The target was an Asp23/Gls24 family envelope stress response protein from Streptosporangiales, possibly a single domain of it.

Target sequence: MSELAHEIAEVVRRCPDVADLSGGPFGTVATYLPGERVSGVALREDEVEVSVVVQPGRPLPEIADEVRAAVAPLVGDRPVNVHIGGIR

Starting nanobody, numbered sequentially like the target: EVQLAESGGGLVEPGGSLRLSCAASGRTSIISIMGWGRQAPGKQRELVATITKTGTAYYVDSVKGRFTISRDNAKNTVYLQMNSLKPEDTAVYYCNAHTTIGTILYIISWGQGTQVTVSS

The predicted pose of the binder on its target:
Amino acid sequence: MSELAHEIAEVVRRCPDVADLSGGPFGTVATYLPGERVSGVALREDEVEVSVVVQPGRPLPEIADEVRAAVAPLVGDRPVNVHIGGIR
Amino acid sequence: EVQLAESGGGLVEPGGSLRLSCAASGRTSIISIMGWGRQAPGKQRELVATITKTGTAYYVDSVKGRFTISRDNAKNTVYLQMNSLKPEDTAVYYCNAHTTIGTILYIISWGQGTQVTVSS
């Protein structure tokens, strides 16, 4: 079921320092569903990738850790890789 | 290298409580996230809860309101307070630590596990 990509996107958007999800500099971070594209979330067999644009203020590694920690319970033992593609 | 040692598992009746502890040793300065996973017989391992260095906690839906994760950074120790335990919580509980370098490289280290059994 494709609801996992939506759950991940929802959790990521709730992180206080995340301004938006983004497909990355090449638009390649996404999950493709019937009639729909979930930008900024890529679900792979061996990892989950999340790409975000963030608010300024906090150190980027702390923001990435918050996003990783929020997504981890949803994806089991797959690592969660967070890319910060910009600051708004 | 990060080494993780779990304790606090045991046998408890439904509705009971247990508190799990996990102490990290070794290269603890690079640990960013600590957490707990569990694996029930015949099921895949699932992450249960995580906590950041700043104390922000996240939970899987099935344990929200019943489990509380907390962290003592000075002792490099994470705790899982488990209340209102149900037979479905029966599993081996594994501690984990996430070590990150920059924003993209990270490694998950796992402990050996501690058994939690909830039976009537």
């Amino acid at each position: 079921m494709s609801e996992l990509a939506h759950e991940i996107a929802e959790v990521v958007r709730r992180c206080p320092d995340v301004a938006d999800l983004s497909g990355g500099p090449f638009g390649t971070v996404a999950t493709y569903l019937p009639g729909e594209r979930v930008s900024g979330v890529a679900l792979r067999e061996d990892e989950v990738e999340v790409s975000v644009v963030v608010q300024p203020g906090r150190p980027l590694p702390e923001i990435a850790d918050e996003v990783r920690a929020a997504v981890a319970p949803l994806v089991g033992d797959r690592p969660v890789n967070v890319h910060i593609g910009g600051i708004r | 290298e990060v080494q993780l040692a779990e304790s606090g598992g045991g046998l408890v009746e439904p509705g009971g409580s247990l508190r799990l502890s996990c102490a990290a040793s070794g290269r603890t300065s690079i640990i960013s996230i600590m957490g707990w996973g569990r694996q029930a017989p015949g099921k895949q391992r699932e992450l249960v809860a995580t906590i950041t260095k700043t104390g922000t906690a996240y939970y899987v839906d099935s344990v929200k309101g019943r489990f509380t994760i907390s962290r003592d950074n000075a002792k490099n120790t994470v705790y899982l307070q488990m209340n209102s335990l149900k037979p479905e919580d029966t599993a081996v509980y594994y501690c984990n630590a996430h070590t990150t370098i920059g924003t993209i490289l990270y490694i998950i280290s796992w402990g050996q596990g501690t058994q939690v059994t909830v039976s009537s």

All structures and binding outcomes here were predicted by computer, not measured.

The first mutant was Y58N/G102E. The nanobody's Y58, in CDR2, hydrogen-bonded to target E66 and rested on helix residues A69 and A70, while G102, in CDR3, grazed target P61 and R68. Predicted binding was much stronger, and this became the current lead. N58 kept the alanine contacts and E102 only brushed R68. Elsewhere, binder L47, T54 and T56 picked up target P73, E62 and E66, respectively, while I33 lost target D65 and R68. The gain may have come from a general resettling of the interface.

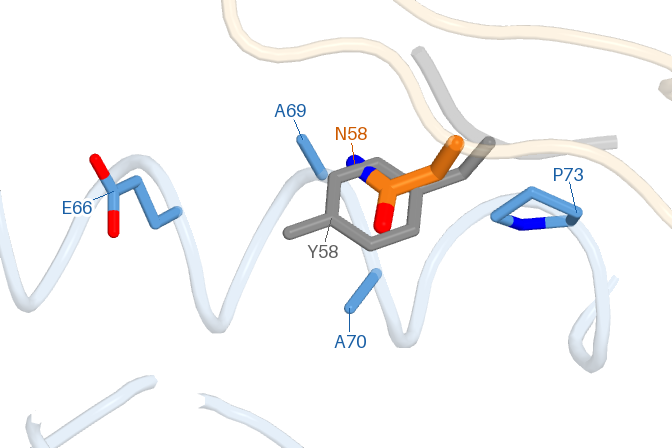
Y58N, with the old side chain in gray, the new one in orange, and target E66, A69, A70 and P73 in blue. Here and below, any dashes link polar atoms that lie close in one sampled model; some don't hold up in repeat predictions, and the text doesn't count them.

In I33N/T100D, CDR1's I33 had lain against target A69, and CDR3's T100 had hydrogen-bonded to target D65 and touched R68. This was a far poorer predicted binder, with no reliable placement on the target. Asparagine probably suited the alanine surface poorly, and aspartate may have been repelled by D65.

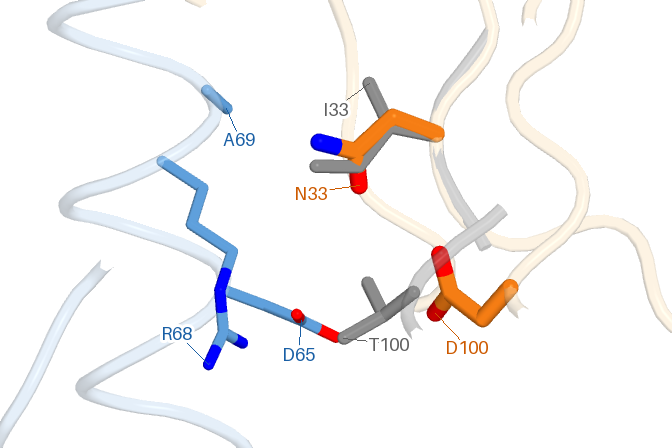
I33N/T100D laid onto the earlier pose, beside target D65, R68 and A69.

T103L/I104Y changed neighbours in CDR3. In the current lead, T103 hydrogen-bonded to target N81, used its backbone to bond with R68 and V82, and touched H83; I104 leaned on target P79 and N81. Predicted affinity fell sharply, and no dependable complex emerged. Leucine lacks threonine's hydroxyl, and both larger side chains may have crowded the target's strand.

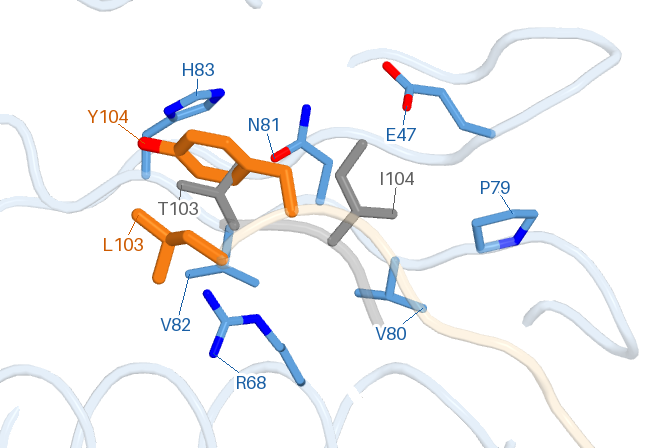
T103L/I104Y laid onto the earlier pose, near target R68 and P79 through H83.

T103N/I104V put a polar amide and a shorter hydrophobic group at those same strand contacts. Predicted binding was far weaker, and the binding mode uncertain. Polarity alone may not have replaced threonine's shape, though the valine could also have contributed.

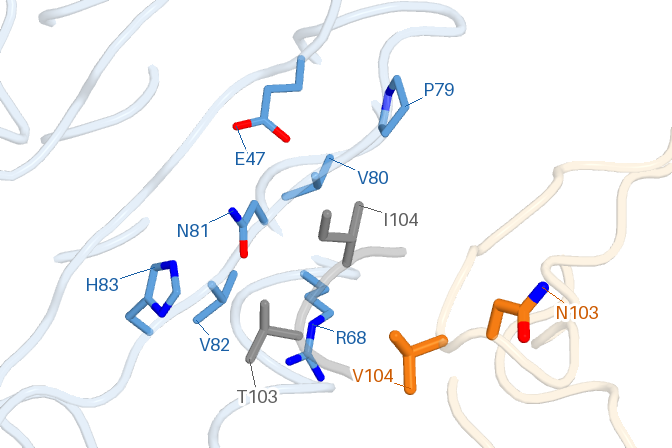
T103N/I104V laid onto the earlier pose, near target R68, P79, N81, V82 and H83.

Next came S32A/T56R. CDR1's S32 skimmed target D65, whereas CDR2's T56 sat against target E66 and hydrogen-bonded to it. The mutant had much lower predicted affinity and could not be placed with confidence. Arginine complements glutamate in charge, but may have been too long to replace a close threonine contact.

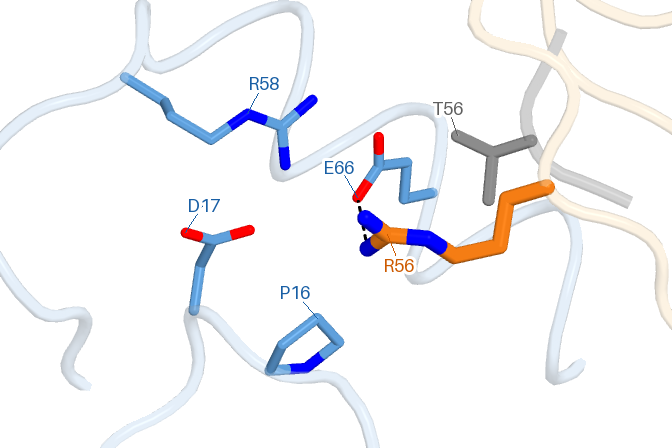
T56R with target P16, D17, R58 and E66.

I33K/I107K put lysines where the binder's I33 met target A69 and CDR3's I107 met target D77. The result was a much poorer predicted binder with no trustworthy pose. Any attraction to D77 was perhaps outweighed by placing a charge at position 33, near the target's A69 and positive R68.

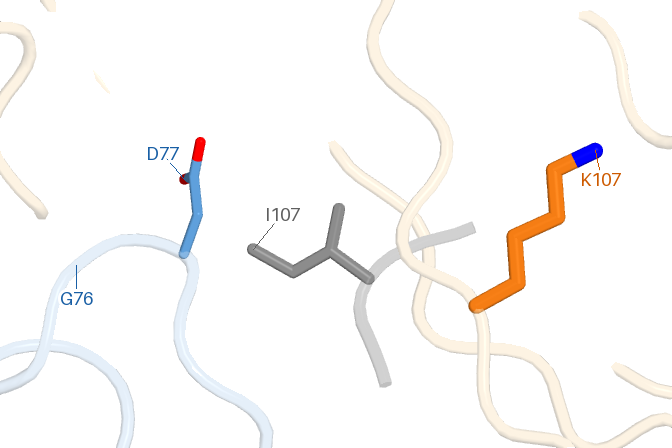
I107K laid onto the earlier pose, beside target G76 and D77.

N58F/I104V altered the binder's N58, over target A69 and A70, and I104, against target P79 and N81. Predicted affinity rose greatly, and both mutations joined the current lead. F58 kept the alanines and reached target C15 and E66, V104 held isoleucine's contacts, and binder I33 regained target R68. The ring's wider coverage of a largely nonpolar patch was a plausible cause, although neither mutation was tested alone.

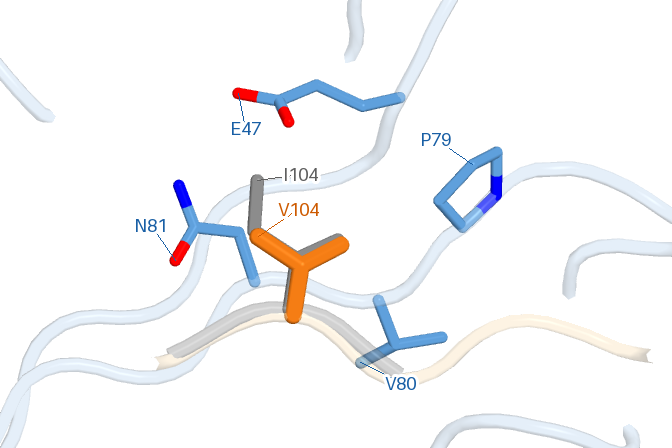
I104V with target E47, P79, V80 and N81.

T103S/I107K changed the threonine bonded to the target's strand and the isoleucine beside target D77. Predicted binding became much weaker. S103 kept only the backbone bond to target R68, and K107 found no lasting partner. Binder T100 lost its bond to target D65, and F58 lost target C15 and E66, although framework R45 gained a salt bridge to target D77. Serine retains the hydroxyl, so threonine's methyl group may have helped seat the loop.

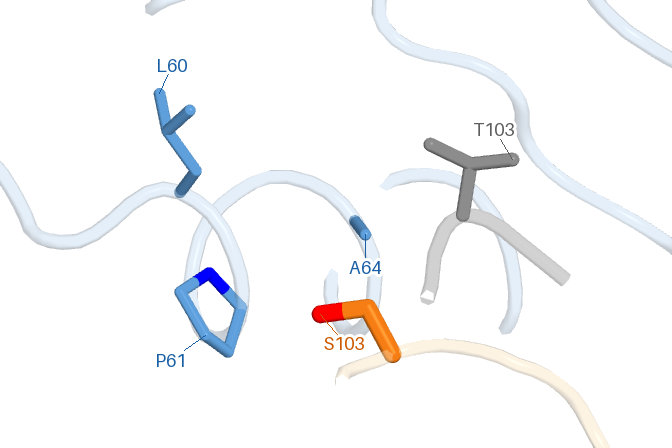
T103S near target L60, P61 and A64, with the old binder laid onto the new pose.

I33F/F58V added a ring where binder I33 touched target R68 and A69, and removed the one spanning target C15, E66, A69 and A70. Predicted affinity was far lower, and the pose unresolved. F33 may have crowded the helix, while valine probably covered less of the patch.

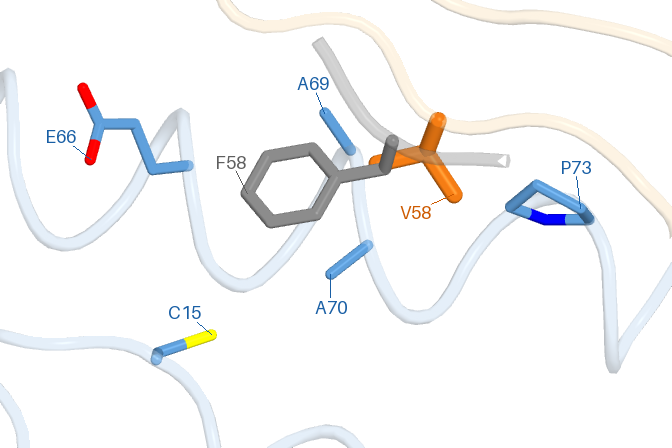
F58V with target C15, E66, A69, A70 and P73.

F58Y/L105W added a hydroxyl to that ring over the target's helix and enlarged CDR3's L105, which lay against target R68 and V80 and paired its backbone with V80. This mutant was a far poorer predicted binder, without a credible complex. Tryptophan may have been too bulky for backbone pairing, and the hydroxyl may have been awkward near target C15.

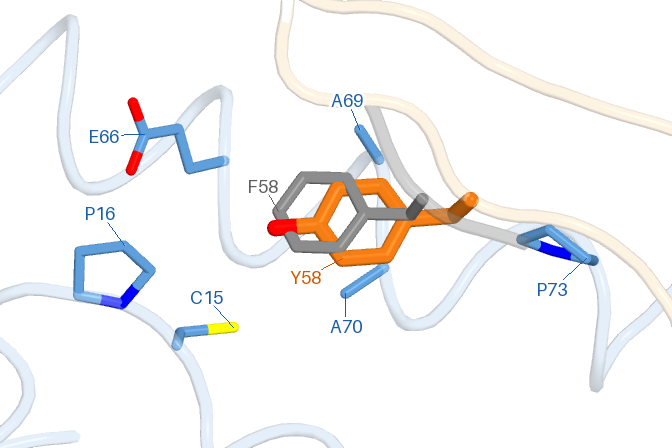
F58Y with target C15, P16, E66, A69, A70 and P73.

V104P/L105A replaced the binder's valine on target P79 and N81 and its leucine on target R68 and V80. Predicted binding weakened greatly. P104 only grazed N81, A105 made no stable contact, and binder T103 lost its backbone bond to R68. Proline's constrained backbone and alanine's small side chain probably loosened the loop from the strand.

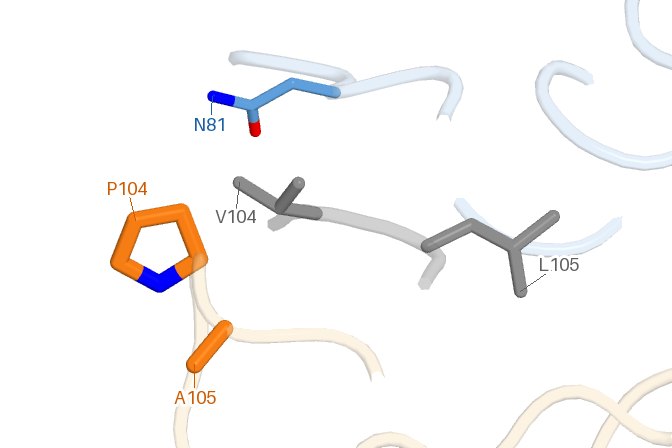
V104P/L105A near target N81, with the old binder laid onto the new pose.

In F58L/T100Y, the binder's F58 had covered the patch around target A69 and A70, and T100 had engaged target D65 and R68. A large drop in predicted affinity followed, with no reliable pose. Leucine lacks the ring's flat face, and tyrosine probably could not put its hydroxyl where threonine's had been.

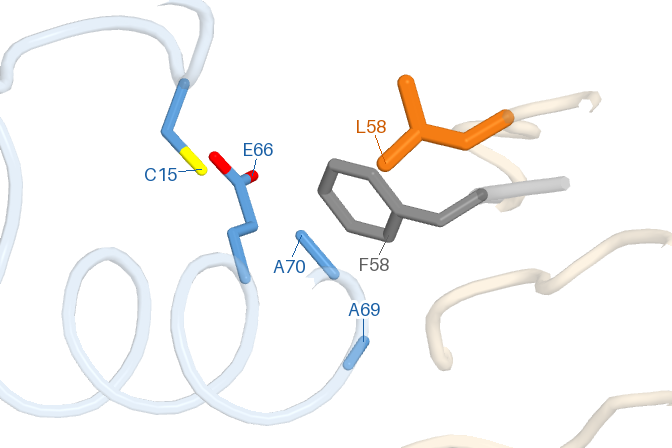
F58L with target C15, E66, A69 and A70.

I33T/F58V shrank the binder's I33 and F58, which both touched target A69. Predicted binding was much weaker, and the placement doubtful. Both mutations removed nonpolar surface, which may have left the helix poorly covered.

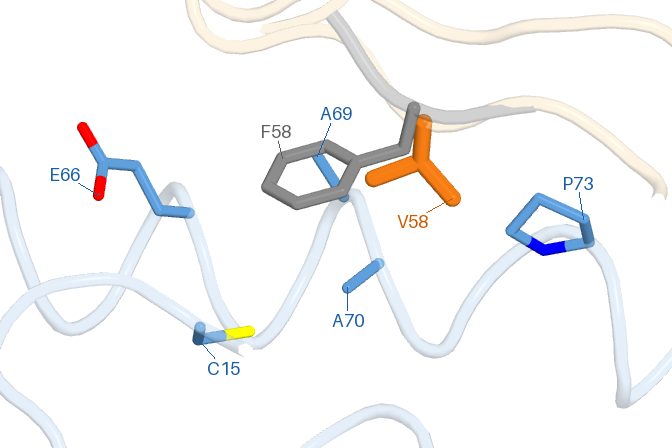
F58V laid onto the earlier pose, with target C15, E66, A69, A70 and P73.

T103N/L105G changed the binder residues whose backbones paired with target V82 and V80. It proved a much poorer predicted binder. The pose shifted, neither new residue kept a stable contact, and binder T100 lost target D65 and R68. Glycine's flexibility and missing side chain, together with asparagine's different shape, likely undid the pairing.

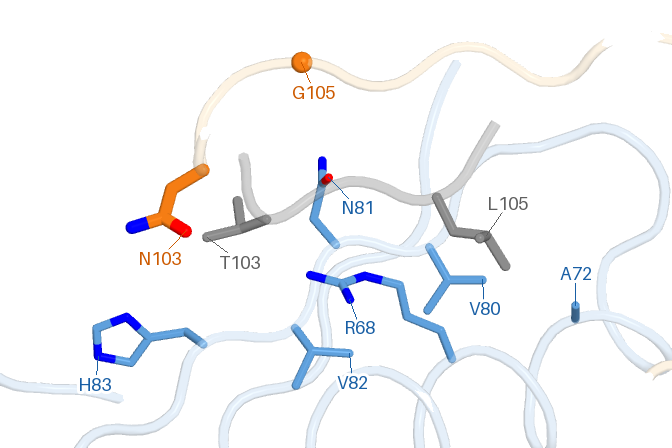
T103N/L105G with target R68, A72 and V80 through H83.

T54K/T103S combined a mutation at CDR2's T54, which touched target E62, with serine at the threonine bonded to target R68, N81 and V82. Predicted affinity was much lower. K54 formed a salt bridge with E62, but S103 again kept only its backbone bond to R68. An exposed charge pair apparently could not make up for the lost strand contacts.

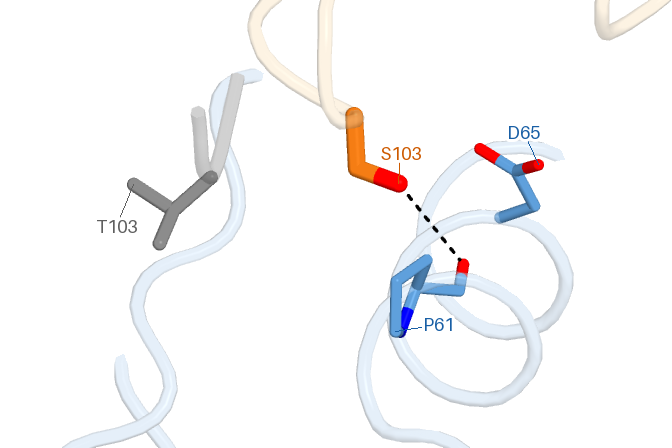
T103S near target P61 and D65, with the old binder laid onto the new pose.

T100F/T103D replaced the CDR3 threonines that hydrogen-bonded to target D65 and N81. Predicted binding was far weaker, with no convincing complex. Phenylalanine cannot supply the hydroxyl's bond, and aspartate may have been costly to bury against the strand.

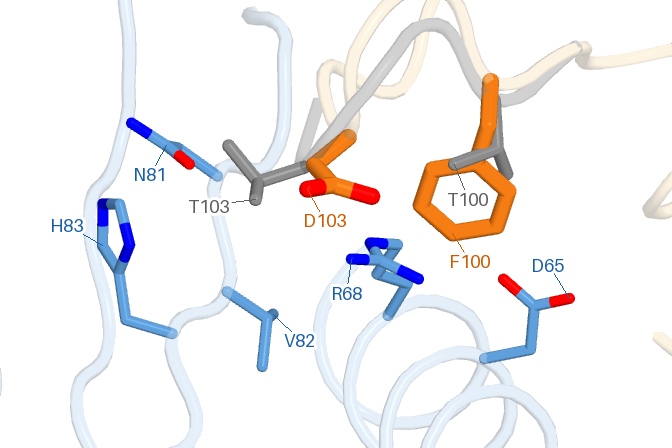
T100F/T103D laid onto the earlier pose, with target D65, R68, N81, V82 and H83.

F58Y/T103L changed the binder's ring on the target's helix and its threonine on the strand. This was a far poorer predicted binder. Y58 touched target A69 and A70 but not C15 or E66, and L103 had no steady partner. Both sites seemed to loosen, though F58 had also lost C15 in mutants that left it unchanged, so the hydroxyl was not necessarily responsible.

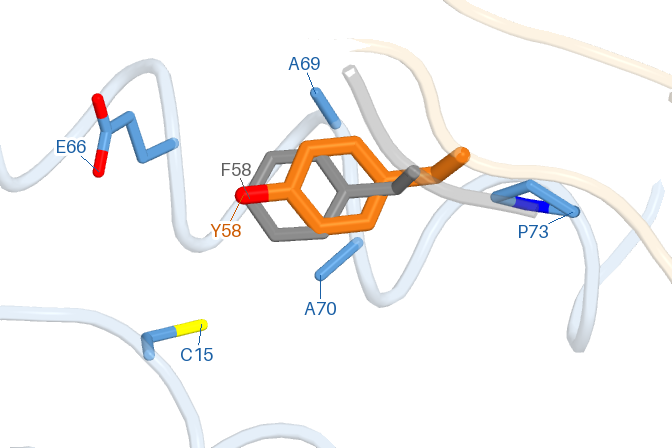
F58Y with target C15, E66, A69, A70 and P73.

In T54N/L105Y, the binder's T54 had touched target E62, and L105 had nestled against target R68 and V80. Predicted affinity dropped steeply, leaving the pose uncertain. Tyrosine, like tryptophan, may have overfilled leucine's space; the effect of N54 could not be separated.

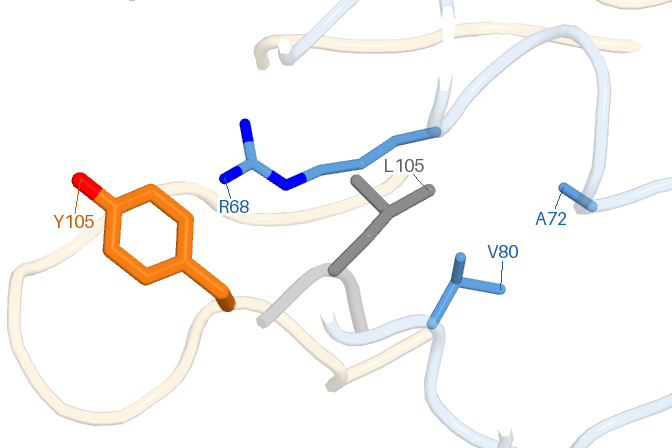
L105Y laid onto the earlier pose, with target R68, A72 and V80.

F58V/V104N removed the binder's ring from the patch at target C15, A69 and A70, and made the side chain on target P79 and N81 polar. Predicted binding was much weaker, and no placement was dependable. Each mutation plausibly gave up hydrophobic contact.

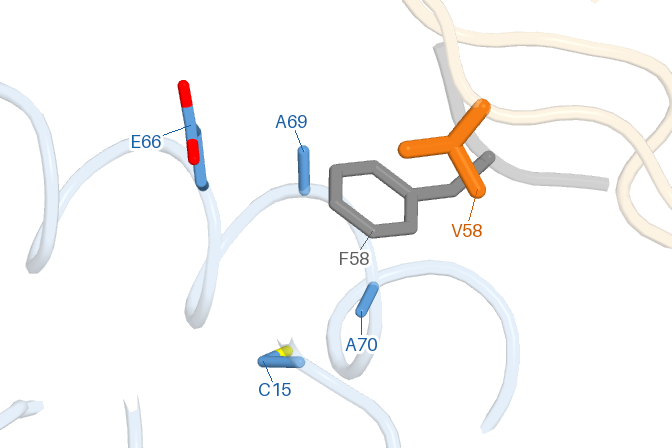
F58V with target C15, E66, A69 and A70.

The best design overall was therefore the lead reached with N58F/I104V. It differed from the start by Y58F/G102E/I104V and was a far better predicted binder, with a confidently modelled interface.

Its sequence was: EVQLAESGGGLVEPGGSLRLSCAASGRTSIISIMGWGRQAPGKQRELVATITKTGTAFYVDSVKGRFTISRDNAKNTVYLQMNSLKPEDTAVYYCNAHTTIETVLYIISWGQGTQVTVSS

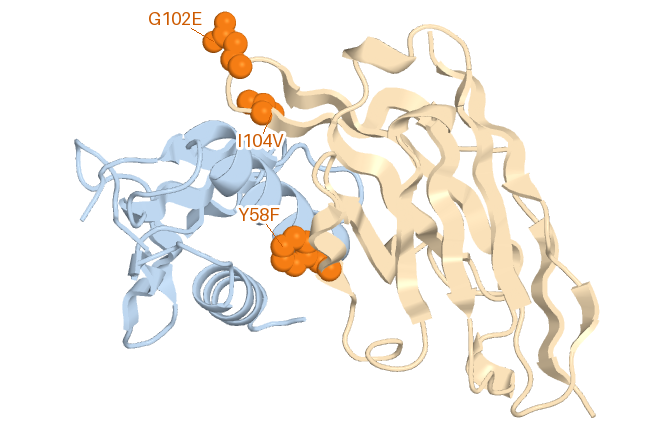
The whole final complex, with the target pale blue, the binder pale orange, and side chains that differ from the start as orange spheres.

The predictions favored a binder that held both the target's helix and its neighbouring strand, though paired mutations left each position's share an inference. Along the helix, they favored phenylalanine at binder 58 over target C15, A69 and A70, and isoleucine at 33 on target R68 and A69. Short hydroxyl side chains suited the acidic residues, with binder T56 bonding to target E66 and T100 to D65. Binder L47 and T50, never varied, covered target P73.

Along the strand, they favored threonine at binder 103 and leucine at 105, pairing through their backbones with target V82 and V80, and a branched hydrophobic residue at 104 on target P79. Every mutant that replaced T103 or L105 had far weaker predicted binding. The predictions argued against adding bulky rings, proline or glycine to this stretch of CDR3, putting aspartate opposite target D65, or giving up close-fitting contacts for a lysine or arginine near the target's acidic residues.